An antibody Fv against a putative Se/S carrier protein-like domain

The Fv covers the C-terminal strands of its target, together with a neighboring helix and loop. The target is a putative Se/S carrier protein-like domain-containing protein from Bacillota. All structures and effects come from computational prediction, and none has been confirmed by experiment.

Target sequence: MLHYLLMCRSLTYAQRASRALERIGITAIITKAPKSATGQGCSYCVKVSEKNLTRSIATLNTAGLGPTRIFLVLDDGSVQEVS

Starting Fv: VH: QVQLVQSGAEVKKPGSSVKVSCKASGGSIRHFEVSWVRQAPGQGLEWMGWILSVLGTTNYAQKFQGRVIITADESSNTAYMELNSLKSEDTAVYYCAKFTKLYKFSGGGVTVTISNIWGQGTMVTVSS VL: DIVLTQTPLSLPVSLGDQASISCRSSQSLLHSDGNTYLHWYLQKPGQSPKLLIYKVSNRDSGVPDRFSGSGSGTDFTLKISRVEAEDLGVYFCSQWVLGATVTFGAGTKLELK

Predicted starting complex, target first:
């Protein structure tokens, strides 16, 4: 099942993003992004399903919590950078 | 796995417009940048722009700003490039391409790989 | 804007020769993630470009090991240890990383003497 990882500036931002999405009925699980994907130390992501991506991005952008980078997790476990 | 199939060759008059289509199969255009690259006869490759339809964003090369419109229709899984105010120097083969950056995580490490898929090209001839 | 300068523009060879193509960038291609996003393409007559080498030195799937890439910062080289007939065509260097502009060098035509 395809899903997106929405990279956040900090754990605090990820927590706010998760709460904002849960408030509109979107399951939004906080997870840790690998160091090499970020080029720096650990970052936090919010995991959302493929079907919820558009609503998630719109909601987060309106709240000033838009992701810094977006990744698509493929069925083989590889991760495609979207933006 | 993704394949890109472009619309057929076109002959256009100066001052008109052309709209080239790029239909994807084996994957949704929603998830990746679709770039457009052209090549005039005997010349090099010239990037025109890209669209990322999942975010509704486009980026155009400065040379084509104001003349090129890149769009996508997710329901038909097709991207489009429209070039306006055609001149004879716009005679070229026009390619769409998927440029992909992949991360593989294993053994505590990560590998970054690059993948390219190109359409077959569309010849656009501009002549009076 | 990044400019990629290829030399030579034409490279006549005999089959079995070693070939070397240079690409110079107007600015460093080292990305903040530690990778260098300089790629090489081969275009044969009447065909779309095909990825040959990515990130300076990584061969794409199915590319023979007679092709090798090297370089860093602003200076890059593609080498073919023993040219075969199927290697003839135009070689382009390119830079791209996603979310930004894409640049191609002018190309190097590898052709028989």
């Amino acid at each position: 099942m395809l899903h997106y990882l929405l990279m956040c500036r900090s754990l605090t931002y990820a927590q706010r993003a998760s709460r904002a999405l849960e408030r509109i009925g979107i399951t939004a699980i906080i997870t840790k992004a690998p160091k090499s994907a970020t080029g720096q130390g650990c970052s936090y992501c919010v995991k959302v399903s493929e079907k919820n991506l558009t609503r998630s991005i719109a909601t987060l952008n309106t709240a000033g919590l838009g992701p810094t980078r977006i990744f698509l997790v493929l069925d083989d476990g590889s991760v495609q950078e979207v933006s | 796995q993704v394949q890109l199939v472009q619309s057929g060759a076109e002959v256009k008059k100066p001052g008109s417009s052309v709209k080239v289509s790029c239909k994807a199969s084996g994957g949704s255009i929603r998830h990746f940048e679709v770039s457009w690259v052209r090549q005039a006869p005997g010349q090099g490759l010239e990037w025109m722009g890209w669209i990322l339809s999942v975010l509704g964003t486009t980026n155009y090369a400065q040379k084509f700003q104001g003349r090129v419109i890149i769009t996508a229709d997710e329901s038909s899984n097709t991207a489009y490039m429209e070039l306006n105010s055609l001149k004879s120097e716009d005679t070229a083969v026009y390619y769409c391409a998927k440029f992909t950056k992949l991360y593989k995580f294993s053994g505590g490490g990560v590998t970054v790989t690059i993948s390219n898929i190109w359409g077959q090209g569309t010849m656009v001839t501009v002549s009076s | 804007d990044i400019v990629l300068t290829q030399t030579p523009l034409s490279l006549p060879v005999s089959l079995g020769d070693q070939a070397s193509i240079s690409c110079r960038s107007s600015q460093s291609l080292l990305h903040s993630d530690g990778n260098t996003y300089l790629h090489w393409y081969l275009q044969k007559p009447g065909q779309s470009p095909k990825l040959l080498i990515y990130k300076v030195s990584n061969r794409d799937s199915g590319v023979p090991d007679r092709f090798s890439g090297s370089g860093s910062g602003t200076d890059f080289t593609l080498k073919i240890s023993r040219v075969e007939a199927e290697d003839l065509g135009v070689y382009f260097c390119s830079q791209w990383v996603l979310g930004a502009t894409v640049t191609f060098g002018a190309g190097t035509k590898l052709e028989l003497k």

Heavy- and light-chain residues carry the prefixes H: and L:, target residues carry none, and numbering is sequential along each chain. Each round is compared with the baseline, the best design up to that point.

In round 1, H:H31Q leaves predicted affinity about the same. The CDR-H1 histidine hydrogen-bonds to Y4 and packs against Y4, E50 and L72. Glutamine keeps only the L72 contact and a backbone hydrogen bond with Q80, so the ring's other contacts appear dispensable. The baseline stands.

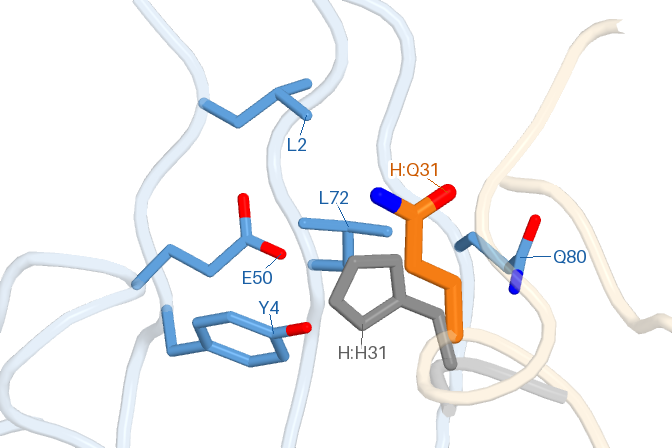
H:H31Q near Y4, E50, L72 and Q80, with the old side chain gray, the new one orange and target residues blue. Throughout, dashed lines are the polar contacts of just the one model drawn; the description keeps to bonds found in a majority of the models.

Round 2 introduces H:F105Y, which is predicted to bind more tightly. This CDR-H3 ring stays against V79 but loses its packing with P34. The added hydroxyl makes no evident hydrogen bond in this model, so the contacts do not explain the gain. The mutation enters the baseline.

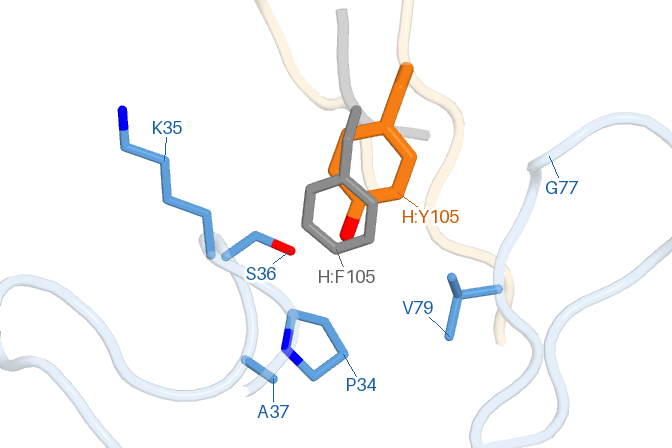
H:F105Y beside P34, K35 and V79.

Round 3 combines H:T57R, H:L102R, H:K104Y and H:T113V, and predicted affinity increases. Where leucine packed on Q80, H:R102 hydrogen-bonds to it and lies against L74 and S78, as suits a long side chain with a polar tip. H:Y104 packs on S78 more fully than lysine did. H:R57 in CDR-H2 newly brushes S83, position H:113 stays off the target, and H:H31 loses contact with E50. No single mutation can be credited, and all four are kept.

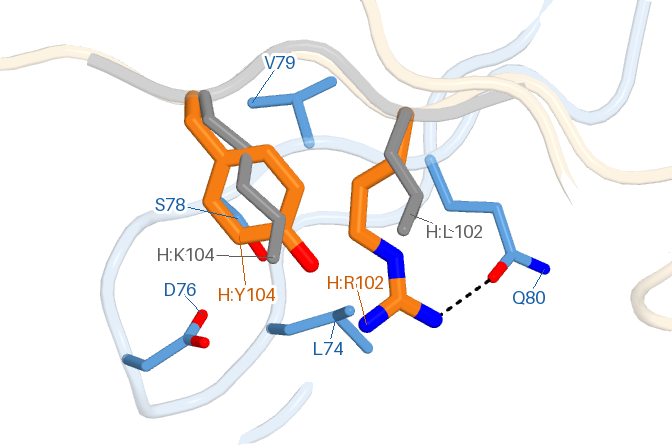
H:L102R and H:K104Y near L74, S78 and Q80.

In round 4, H:F32Y has a neutral predicted effect. Either CDR-H1 ring only grazes Q80. Nearby, H:R30 gains a salt bridge with E50 and H:H31 regains its packing there, without apparent benefit. Phenylalanine stays.

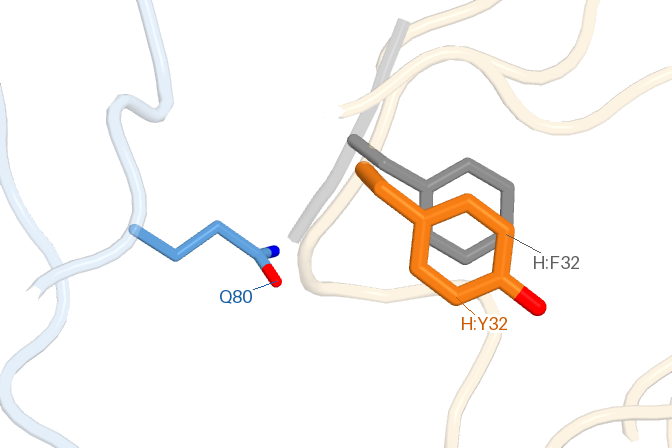
H:F32Y beside Q80.

Round 5 tests H:E33L, H:T100V, H:R102L and H:V110T, a set expected to reduce affinity sharply. Leucine at H:102 packs on Q80 but lacks arginine's hydrogen bond and its reach to L74 and S78. H:Y105, which in the current baseline packs on K35 and hydrogen-bonds to its backbone, loses both interactions. Positions H:100 and H:110 still touch Q80 and S36 respectively, and H:33 has no steady target contact. The lost interactions may account for the decline, but the cause is not isolated. The set is dropped.

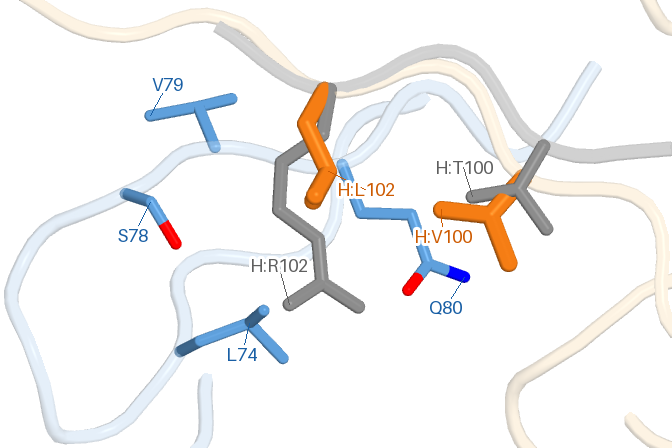
H:R102L and H:T100V near L74, S78 and Q80.

With H:Y105V in round 6, predicted affinity decreases steeply. Tyrosine spans K35 and V79 and bonds to the K35 backbone, whereas valine makes no steady contact. Together with round 2, this suggests that a large ring is needed to bridge the target's loop and strand, with the hydroxyl as a useful addition. Tyrosine is retained.

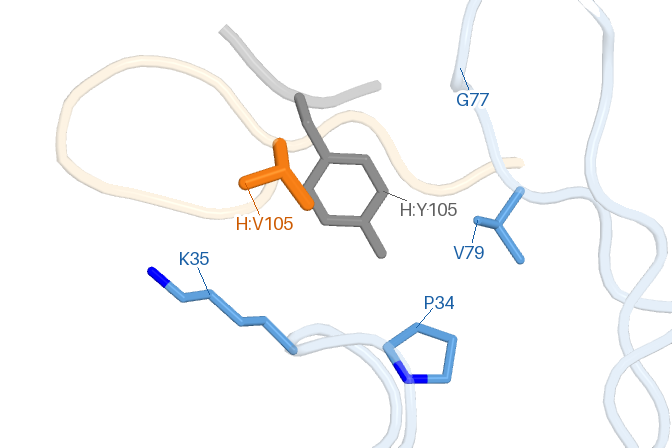
H:Y105V near P34, K35 and V79.

Round 7, H:Y104L, is predicted to bind about as tightly as the baseline. Leucine barely reaches S78, and H:R102 trades its S78 contact and Q80 hydrogen bond for packing on Q80. Neither the ring nor that hydrogen bond therefore seems essential. The mutation is not adopted.

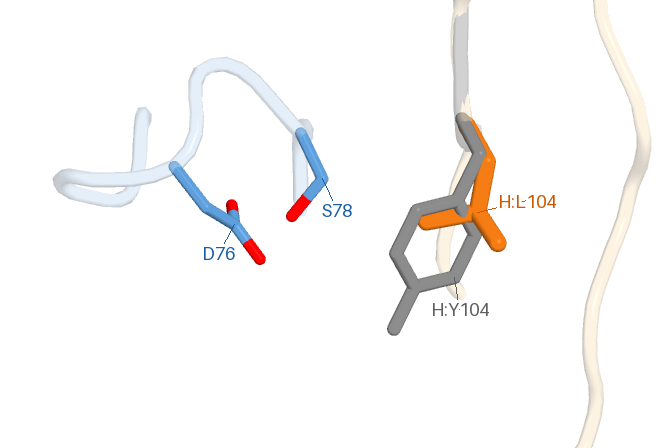
H:Y104L beside D76 and S78.

In round 8, H:N116I is predicted to boost binding. Neither side chain at this CDR-H3 position contacts the target steadily. Elsewhere, H:R57 gains a hydrogen bond to S83, H:R30 and H:H31 engage E50, and H:R102 leaves S78. Similar E50 contacts brought no gain in round 4, so the explanation is uncertain, although isoleucine may stabilize the loop's base. It joins the baseline.

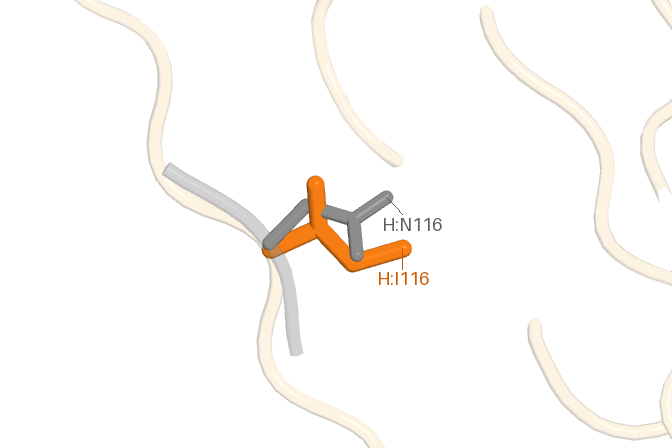
H:N116I, with no target residue near enough to be drawn.

Round 9 applies H:T100V alone, and predicted affinity holds steady. Threonine and valine have similar shapes and both pack on Q80, so the hydroxyl appears unnecessary. This makes the mutation an unlikely sole cause of the decline in round 5. The baseline keeps threonine.

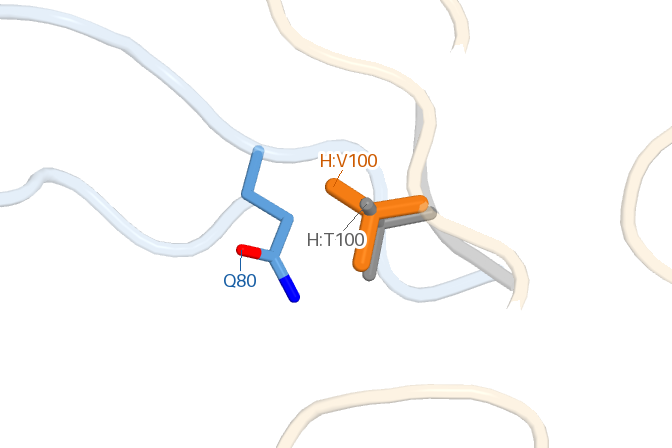
H:T100V beside Q80.

In round 10, L:L98V is expected to have little effect on affinity. The smaller CDR-L3 side chain preserves leucine's packing on E81 and S83, suggesting that either aliphatic residue is adequate. Leucine remains.

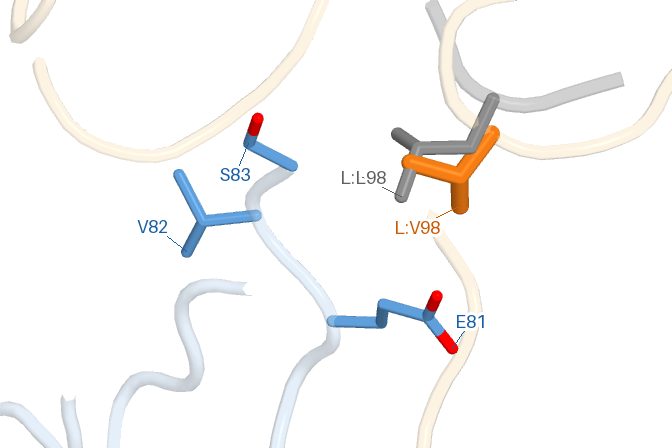
L:L98V near E81, V82 and S83.

For L:G34S in round 11, the predicted effect is neutral. The CDR-L1 glycine skims T38, and serine has no steady contact, consistent with a peripheral position. The baseline is unchanged.

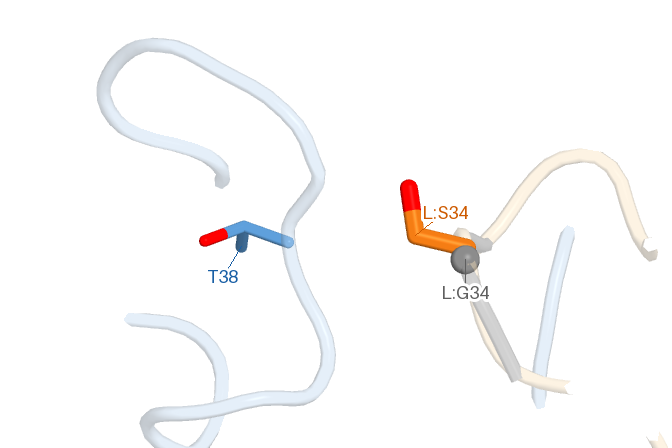
L:G34S near T38.

Round 12 combines H:R57T, H:K101R, H:R102L and H:V112I, and the variant is predicted to bind far more weakly. Position H:57 loses its hydrogen bond to S83, while H:102 loses L74 and its hydrogen bond to Q80. H:R101 preserves lysine's salt bridge and backbone hydrogen bond with E81, and H:I112 newly grazes A37. H:R102L also featured in round 5, which casts suspicion on it without isolating it. None is carried forward.

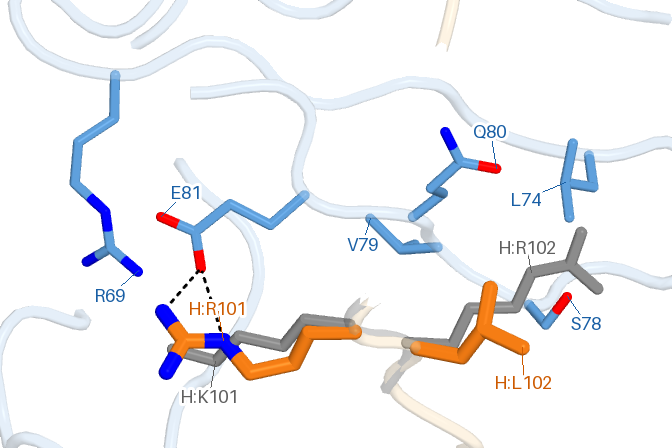
H:K101R and H:R102L near R69, L74, Q80 and E81.

Round 13 introduces H:T100Q, H:V110K, L:D33N and L:G34N, which together are predicted to diminish binding greatly. H:Q100 gains a hydrogen bond to Q80 while H:R102 loses its hold on that residue, possibly through competition. H:K110 still packs on S36 but brings a positive charge near K35. Both light-chain positions lose faint contacts with T38, and H:R57 loses its bond to S83. The individual contributions are unresolved, and the set is discarded.

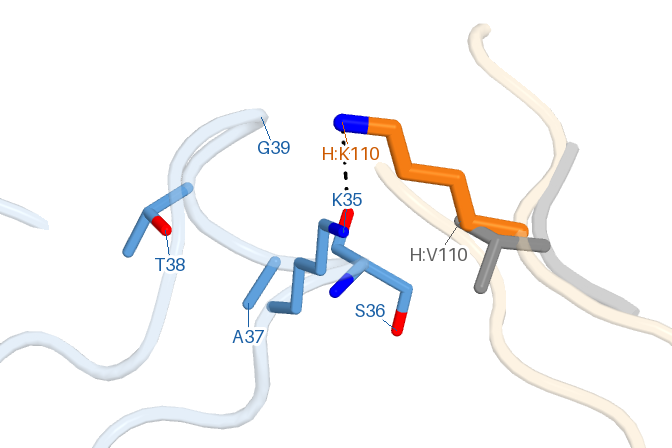
H:V110K beside the loop containing K35, S36, A37 and T38.

In round 14, H:K101G has a strongly negative predicted effect. Despite lying near the like-charged R69, lysine forms a salt bridge and a backbone-to-backbone hydrogen bond with E81. Glycine loses both and only brushes V79, Q80 and E81, while H:R102 also lets go of Q80. Removing the charge and adding flexibility probably loosens the pairing of CDR-H3 with this strand. Lysine is kept.

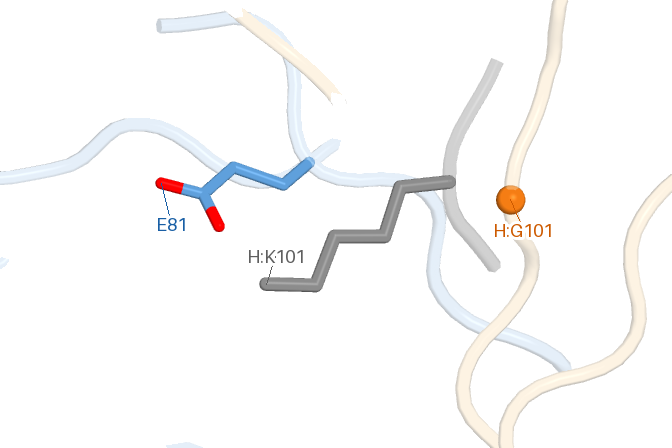
H:K101G beside E81.

Round 15 tests H:V110T alone, with no appreciable change in predicted affinity. Threonine packs on S36 as valine does, so a small branched residue seems sufficient, whether polar or not. This mutation, too, is unlikely to explain round 5 by itself. Valine stays.

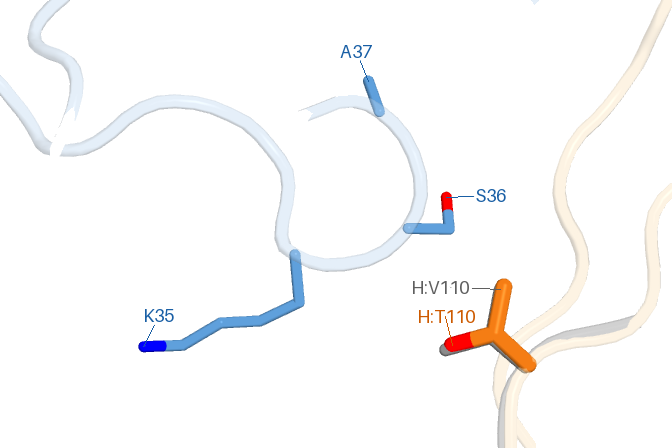
H:V110T near K35, S36 and A37.

In round 16, H:H31R is expected to leave affinity much as it is. Arginine exchanges the Y4 contacts for a salt bridge with E50, keeping L72 and the backbone bond with Q80. H:L52 loses V82 and H:R57 its bond to S83, so gains and losses may cancel. Histidine is retained.

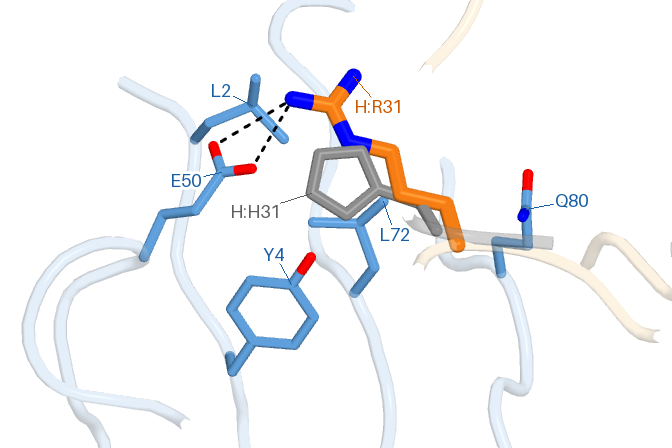
H:H31R near Y4, E50, L72 and Q80.

Round 17, H:F32L, leaves predicted affinity level. Like phenylalanine and tyrosine, leucine scarcely touches Q80, suggesting that the interface does not depend on a ring here. The baseline stands.

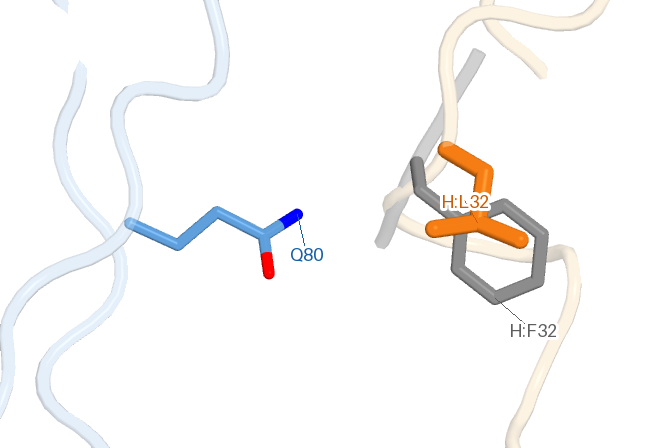
H:F32L beside Q80.

The best design is the baseline from round 8, carrying H:T57R, H:L102R, H:K104Y, H:F105Y, H:T113V and H:N116I. It is predicted to bind far more tightly than the starting Fv, and its interface is modelled with confidence.

Final Fv: VH: QVQLVQSGAEVKKPGSSVKVSCKASGGSIRHFEVSWVRQAPGQGLEWMGWILSVLGRTNYAQKFQGRVIITADESSNTAYMELNSLKSEDTAVYYCAKFTKRYYYSGGGVTVVISIIWGQGTMVTVSS VL: DIVLTQTPLSLPVSLGDQASISCRSSQSLLHSDGNTYLHWYLQKPGQSPKLLIYKVSNRDSGVPDRFSGSGSGTDFTLKISRVEAEDLGVYFCSQWVLGATVTFGAGTKLELK

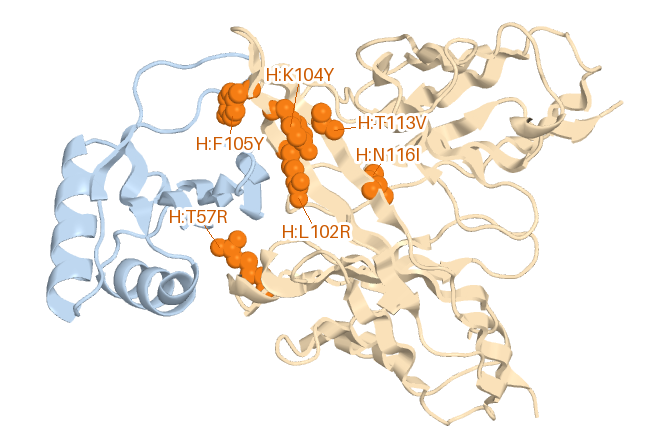
The final complex, with the target pale blue, the Fv pale orange and side chains that differ from the start as orange spheres.

The predictions favor a CDR-H3 paired with the target strand from S78 to E81. Single mutations most clearly support lysine at H:101, opposite E81, and tyrosine at H:105, between K35 and V79. H:Y103, never varied, pairs with the V79 backbone and hydrogen-bonds to R69 and E81. Isoleucine is favored over asparagine at H:116, apparently indirectly. Arginine appears preferable at H:102, across L74 and Q80, and perhaps at H:57, near S83, although both were changed only in combinations. The unvaried H:L52, H:V54 and H:L55 supply hydrophobic cover for V82, L53 and I70 respectively, and H:R30 complements E50.

Positions H:31, H:32, H:104, L:34 and L:98 tolerate the alternatives tried, and either threonine or valine suits H:100 and H:110. The predictions disfavor glycine at H:101 and a short side chain such as valine at H:105. Less certainly, they also argue against leucine at H:102 and long polar residues at H:100 and H:110.